The starting design was a 118-residue nanobody directed at a bacterial CoA-binding domain-containing protein.

Target sequence: MDIAKLLTTYKHIAIVGISEKPDRASHAVARYLIHAGYTIYPVNPTLSSVLGLECWPSLSDIPAEKRERIEIVNIFRKPQDVPPVVDEAIAIGAKTIWMQLGITNEAAAEKARKAGLDVVQNRCISVEHMHLVS

Starting nanobody: EVQLQESGGGLVQAGGSLRLSCAASGSISSAFLVGWYRQAPGKQREVVAVIIASDLTYYVDSVKGRFTISRDNAKNTVYLQMNSLKPEDTAVYYCNVFDYETGKRSEWGKGTLVTVSS

In silico complex, binder last:
């Protein structure tokens, strides 16, 4: 599925590695996506809330009735820390792995593809959405 | 509403450099997505470079290593430094901002023409 189809088909996005700091990309991207009408599920083990939303330590810690809705897992983690997030995304039944701009891990990407997930690497989800509305 | 005026375009030989400026009519300090776009004749407008918050910058692959986007909030100005220009960079260049306070993308300006000759 191409990027335009992913962004128009799916509405539920987990943001793994979200920051509470307004001047960080993970925070700005989350704010953009909320404005664009997406439902955001923040994930960061050091936070209980961000942007007025509950923040969970991991994808697996999100209550079942919420995590089963998650379609895109957007990852703001160092490349070496991507594999555990991909394992969790597969386990919860997510549809897409989206590694943010500057983040790649081909082994984790291949594992996700073999499990039937779409994979985007090294792309900013907000910039790709801006392409759709420009 | 913030209005943007692009300048700095012109005719330049391949391999040359230009610096584009984008003057805003008001404060851009609350703009969290700040970008340069370009439109070549007969093509769709494409994203060239974007500053995302304070810590992330996007460049389309064709300009990586050659172009640098920057912003000066005190002067309400956005810049695009273009080095090692190629004929393929010929286009009208536009700046645009997404301002969190208004929830809106700025209006498109008239742009500034860059022509790169071989």
């Amino acid at each position: 599925m191409d990027i335009a189809k992913l962004l128009t088909t799916y509405k539920h996005i987990a943001i793994v590695g979200i920051s509470e700091k307004p001047d960080r990309a993970s925070h700005a991207v989350a704010r953009y996506l909320i404005h664009a009408g997406y439902t955001i599920y923040p994930v960061n083990p050091t936070l209980s809330s961000v942007l007025g939303l509950e923040c969970w330590p991991s994808l697996s810690d999100i209550p079942a009735e919420k995590r089963e809705r998650i379609e895109i897992v957007n990852i703001f983690r160092k490349p070496q820390d991507v594999p555990p997030v991909v394992d969790e995304a597969i386990a919860i039944g997510a549809k897409t792995i989206w590694m943010q701009l500057g983040i790649t891990n081909e082994a984790a990407a291949e594992k996700a593809r073999k499990a039937g997930l779409d994979v985007v690497q090294n792309r900013c989800i907000s910039v790709e959405h801006m392409h759709l509305v420009s | 509403e913030v209005q943007l005026q692009e300048s700095g375009g012109g005719l330049v030989q391949a391999g040359g450099s230009l610096r584009l400026s984008c003057a805003a009519s008001g404060s851009i300090s609350s703009a969290f997505l700040v970008g340069w776009y370009r439109q070549a004749p007969g093509k769709q407008r494409e994203v060239v470079a974007v500053i995302i918050a304070s810590d992330l910058t996007y460049y389309v692959d064709s300009v990586k290593g050659r172009f640098t986007i920057s912003r000066d909030n005190a002067k309400n100005t956005v810049y695009l430094q273009m080095n090692s220009l190629k004929p393929e960079d010929t286009a009208v260049y536009y700046c645009n901002v997404f301002d969190y306070e208004t929830g809106k993308r700025s209006e498109w300006g008239k742009g500034t023409l860059v022509t790169v000759s071989s």

Residues are numbered sequentially along each chain, without an antibody numbering scheme. All structures and binding outcomes described here were computed, and none was measured.

The nanobody sat against a largely helical surface and its neighboring loops. In CDR1, F32 and L33 packed on target Y32, with L33 also reaching target M130. In CDR2, V50, I52, L56 and Y58 covered a nonpolar patch formed by target A25, L101, C124 and V127. Beside them, S54 hydrogen-bonded to target D23, and D55 formed a salt bridge with target R24. In CDR3, F98 lay against target Y32 and Y100 against target R31, while framework V47 touched target H131. This design served as the first lead.

## Candidate 1: S30->N and R105->Q

Binder S30, in CDR1, had no steady target contact, and R105, in CDR3, only grazed target M130 and V133. For the variant carrying S30->N and R105->Q, binding was expected to be weaker than the current lead's, and neither replacement was kept. N30 found no partner, and Q105 still brushed target M130. Such small contact changes did not explain the decline.

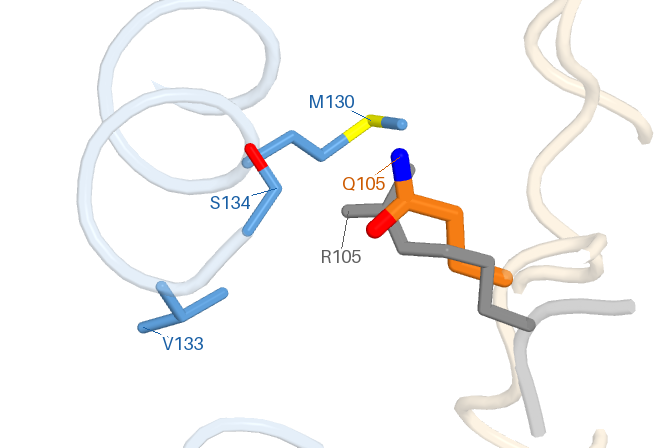
R105->Q beside target M130, V133 and S134, with the old side chain in gray, the new one in orange and target residues in blue. In every panel, a dashed line is a polar contact in that particular model; the text counts only contacts that most of the models share.

## Candidate 2: L56->I and Y100->L

Binder L56 packed on target A25 and L101, while Y100 packed on and hydrogen-bonded to target R31. Together, L56->I and Y100->L were predicted to make a far tighter binder, which became the current lead. L100 lay against target A28 and R31, with backbone hydrogen bonds to target R31 and H35, whereas I56 only skimmed its two partners. The contacts suggested that CDR3 had settled more closely against the helix, but this candidate alone could not apportion the credit.

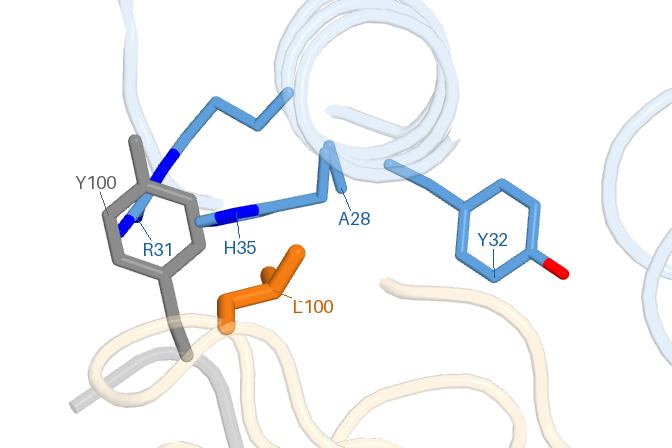
Y100->L with target A28, R31, Y32 and H35.

## Candidate 3: F32->N and E101->V

In the current lead, binder F32 packed on target A28, V29, Y32 and S126, and E101, in CDR3, lightly touched target R31. The pair F32->N and E101->V appeared highly unfavorable to predicted binding and was dropped. No reliable pose emerged, so the new contacts were unknown. Losing either an aromatic ring on a nonpolar surface or a negative charge near arginine could have contributed.

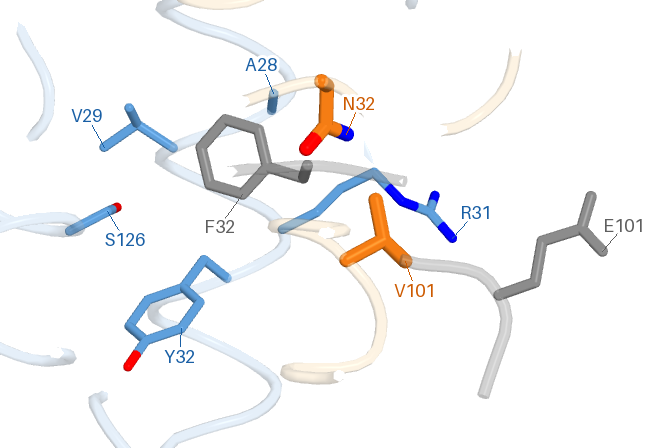
F32->N and E101->V with target A28, V29, R31, Y32 and S126.

## Candidate 4: L100->Y

Binder L100 rested on target A28 and R31 and made backbone hydrogen bonds to target R31 and H35. Swapping in L100->Y, which restored the original residue, left a far weaker binder in the model, so leucine stayed. Tyrosine packed on target P22 and R31, giving up the A28 contact and the bond to H35. Its ring was probably too bulky to sit where leucine had. This reversal showed that the earlier predicted gain depended on L100.

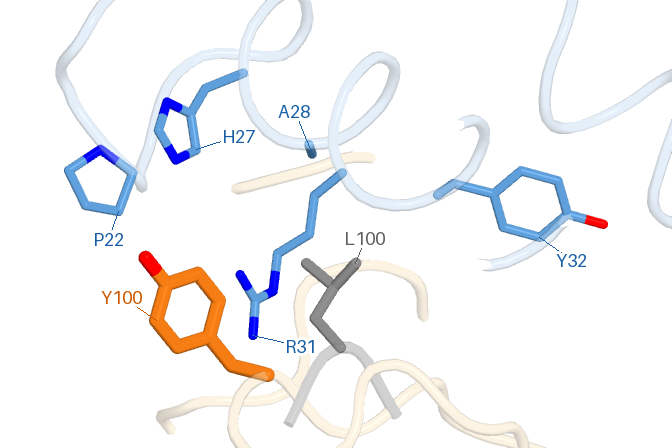
L100->Y with target P22, H27, A28, R31 and Y32.

## Candidate 5: I56->L

Binder I56 made only glancing contact with target A25 and L101. Against the target, the I56->L variant was predicted to perform better than the current lead, and took its place. The restored leucine packed on target A25, Q100 and L101, and binder S54 regained its backbone-to-backbone hydrogen bond with target D23. Leucine branches farther from the backbone than isoleucine, which probably suited this patch. Only Y100->L now distinguished the lead from the start.

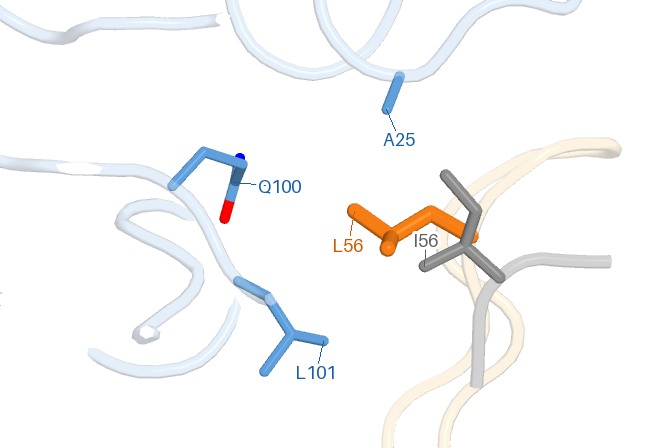
I56->L with target A25, Q100 and L101.

## Candidate 6: F98->H

Binder F98 packed on Y32 and H35, one turn apart on a target helix. With F98->H, binding was expected to be much weaker than the current lead's, and the replacement was rejected. Histidine left both partners for target M130, and binder F32 lost its contact with target Y32. The smaller, more polar ring apparently could not reproduce phenylalanine's fit.

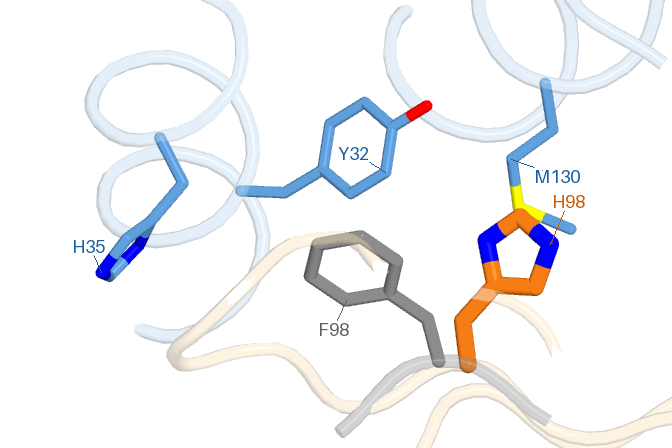
F98->H with target Y32, H35 and M130.

## Candidate 7: Y58->K

Binder Y58, in CDR2, lay against target L101. Y58->K was predicted to make a much looser binder, so tyrosine remained. Lysine still reached target L101 but brought its positive charge close to target R123. Elsewhere, binder L33 lost target Y32 and S126. Removing the broad ring may have unsettled the interface, with charge repulsion a possible additional cost.

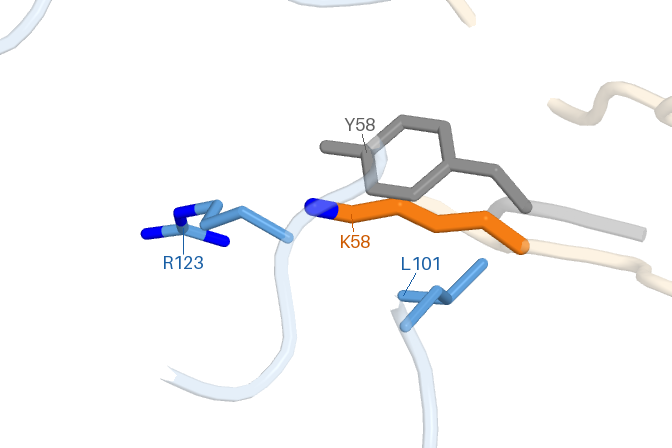
Y58->K with target L101 and R123.

## Candidate 8: V50->I and R105->I

Binder V50 now barely reached target V127, and R105 hydrogen-bonded to target S134. In the model, V50->I with R105->I seemed strongly unfavorable to binding, and both were discarded. Neither isoleucine held a steady target contact, so the added nonpolar surface brought no packing of its own. The lost hydrogen bond may have mattered, but the two effects could not be separated.

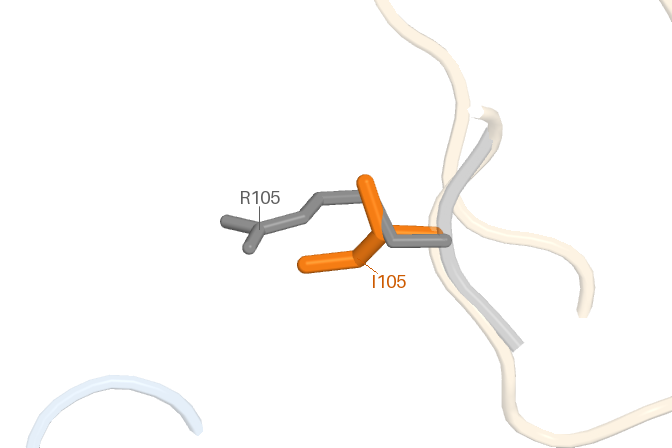
R105->I, with the old binder laid onto the new pose and no target residue close enough to draw.

## Candidate 9: S54->H

Binder S54 hydrogen-bonded to both the backbone and the side chain of target D23. Introducing S54->H left an about equally good binder in the prediction, and the current lead was retained. Histidine packed on target D23 without those bonds. Its larger contact surface may have offset their loss, suggesting some tolerance at this position.

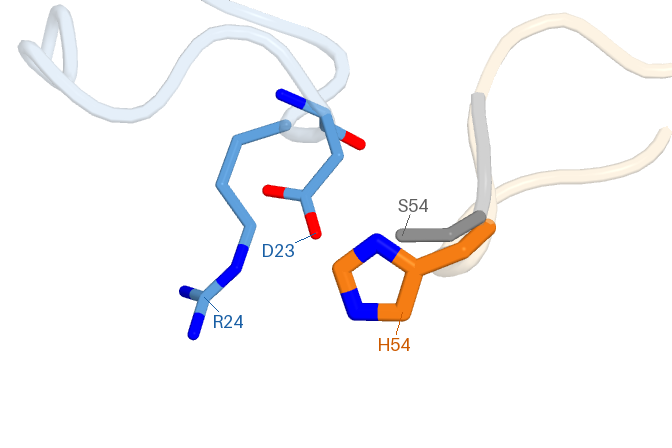
S54->H with target D23 and R24.

## Candidate 10: L33->D and F98->H

Binder L33 packed on target Y32, S126, V127 and M130, and F98 on target Y32 and H35. The variant with L33->D and F98->H was predicted to perform far worse than the current lead and was set aside. The complex could not be modelled with confidence. Burying aspartate among mostly nonpolar neighbors is usually costly, but F98->H had already fared very poorly alone, so the aspartate's share was uncertain.

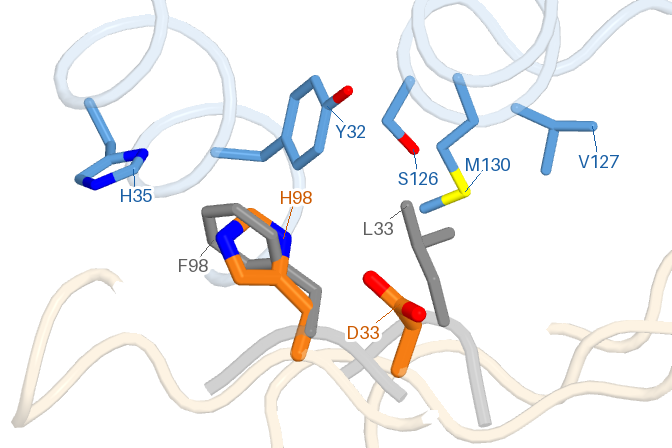
L33->D and F98->H with target Y32, H35, S126, V127 and M130.

## Candidate 11: Y58->L

Binder Y58 still had target L101 as its packing partner. For the Y58->L variant, the expectation was much weaker binding, and the current lead stood. Leucine kept the L101 contact, yet binder L33 again lost target Y32 and S126, and binder Y37 lost target M130. Since an uncharged side chain also fared badly, repulsion was unlikely to be the whole explanation for lysine. Tyrosine's size and flat shape probably helped seat the binder.

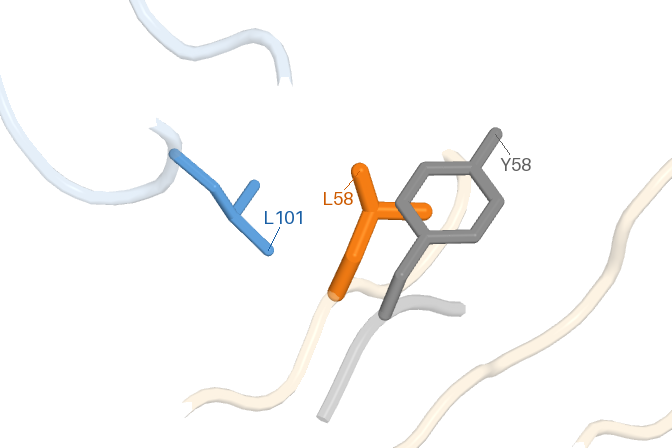
Y58->L with target L101.

## Candidate 12: F98->L

Binder F98 presented its ring to target Y32 and H35. F98->L likely made the binder far looser, according to the prediction, and was not carried forward. Leucine packed on target M130 instead, the pose shifted, and binder F32 came away from target A28, V29 and Y32. Nonpolar character alone seemed insufficient here without phenylalanine's reach and shape.

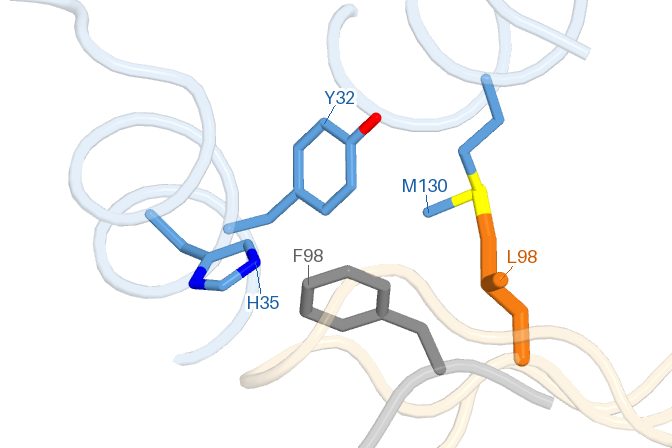
F98->L with target Y32, H35 and M130.

## Candidate 13: L100->V

In the current lead, binder L100 packed on target A28, R31 and Y32, with backbone hydrogen bonds to target R31 and H35. L100->V appeared unfavorable to computed binding, so leucine was kept. Valine preserved the backbone bonds but packed only on target R31, and a salt bridge from binder E101 to that arginine disappeared. Valine was probably too short for a site where tyrosine had seemed too large.

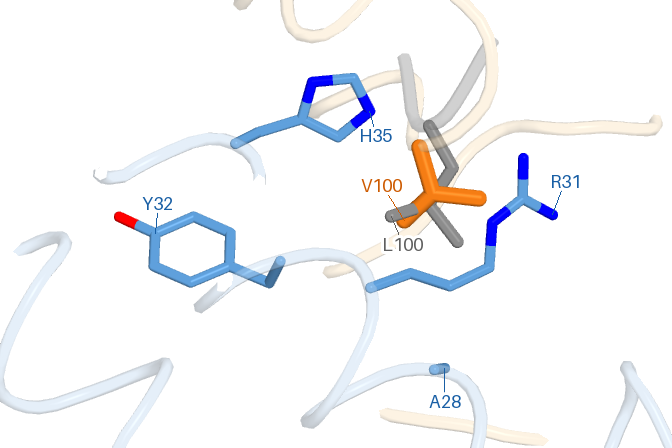
L100->V with target A28, R31, Y32 and H35.

## Candidate 14: D55->H and G103->F

Binder D55 packed on target R24 and hydrogen-bonded to the backbone of target A25, while G103, in CDR3, grazed target H35. Swapping in D55->H and G103->F gave a much weaker predicted binder, and neither was adopted. H55 packed on target R24 and A25 without the hydrogen bond, and F103 reached target Y32 and H35, the partners of binder F98. Losing the negative charge beside arginine, or crowding CDR3, may have outweighed the new packing.

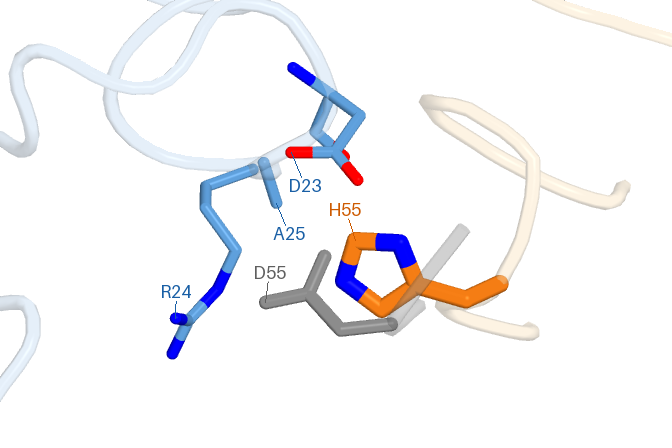
D55->H with target D23, R24 and A25.

## Candidate 15: A31->K

Binder A31, in CDR1, had no steady contact with the target. The A31->K variant was predicted to perform better than the current lead and replaced it. Lysine made no lasting contact either. Binder Y58 gained packing on target V127, while binder F32 lost target A28, V29 and Y32. An indirect effect on the CDR1 loop was possible, but the contacts did not explain the improvement.

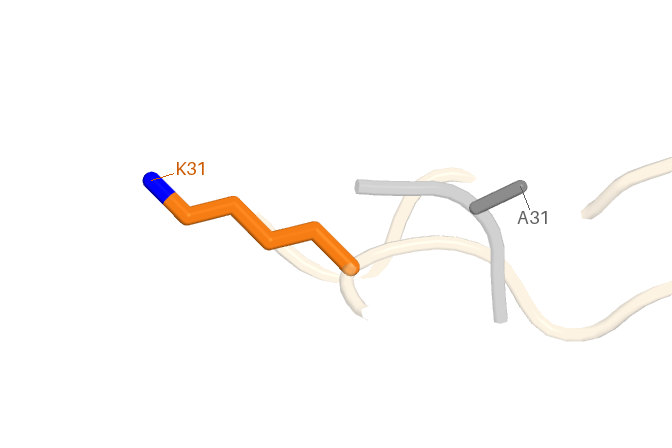
A31->K, with the old binder laid onto the new pose and no target residue near enough to draw.

## Candidate 16: L33->V

Binder L33 now packed on target Y32 and M130. With L33->V, binding was expected to be on par with the current lead's, and the lead went unchanged. Valine held target M130 but no longer reached target Y32, while binder D55 gained packing on target A25. A smaller nonpolar side chain seemed adequate here.

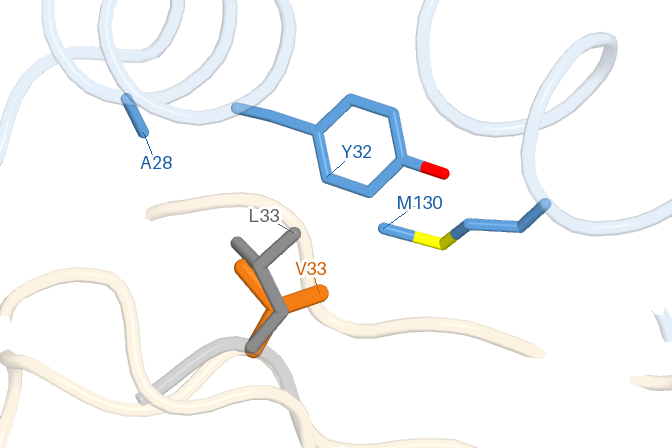
L33->V with target A28, Y32 and M130.

## Candidate 17: F98->Y

Binder F98 continued to pack on target Y32 and H35. F98->Y was predicted to make a looser binder and was not kept. Tyrosine retained target Y32 but lost target H35, and binder F32 recovered its contacts with target A28, V29 and Y32. The decline was milder than with histidine or leucine, although from a different lead. The six-membered ring probably preserved part of the fit, while the hydroxyl disturbed it.

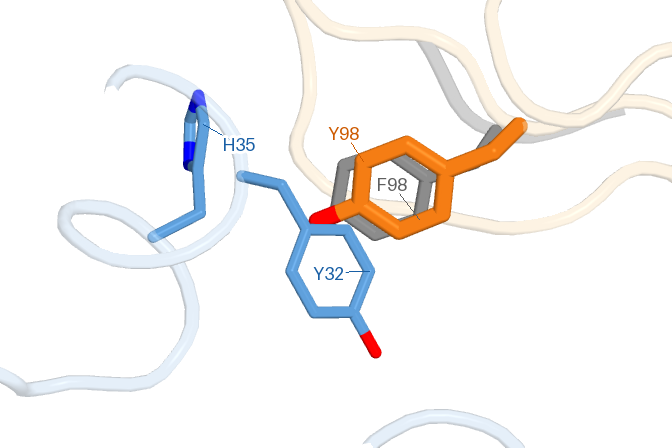
F98->Y with target Y32 and H35.

## The final design and the target's preferences

The best design was candidate 15, which carried A31->K and Y100->L. Its interface was modelled with confidence, and it was predicted to bind far better than the start.

Final nanobody: EVQLQESGGGLVQAGGSLRLSCAASGSISSKFLVGWYRQAPGKQREVVAVIIASDLTYYVDSVKGRFTISRDNAKNTVYLQMNSLKPEDTAVYYCNVFDLETGKRSEWGKGTLVTVSS

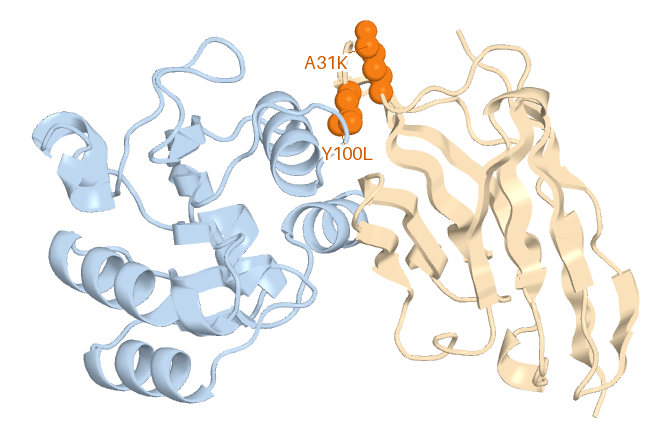
The whole final complex, with the target in pale blue, the binder in pale orange and the side chains that differ from the start as orange spheres.

The predictions favored closely fitted nonpolar side chains against the target helix bearing A28, R31, Y32 and H35. Leucine suited binder position 100 better than tyrosine or valine, and phenylalanine suited position 98 better than all three alternatives. In CDR2, they favored L56 and Y58 against target L101, alongside V50 and I52 on target V127. Binder position 33 accepted leucine or valine against target M130, and position 54 accepted serine or histidine beside target D23. Lysine was preferred to alanine at binder position 31, for no evident reason.

The predictions argued against isoleucine at binder position 56, against trading the ring of Y58 for leucine or lysine, and against altering F98 even by a hydroxyl. Replacements of binder F32 and D55, and a charge at position 33, fared poorly only in pairs, so they warranted more tentative caution.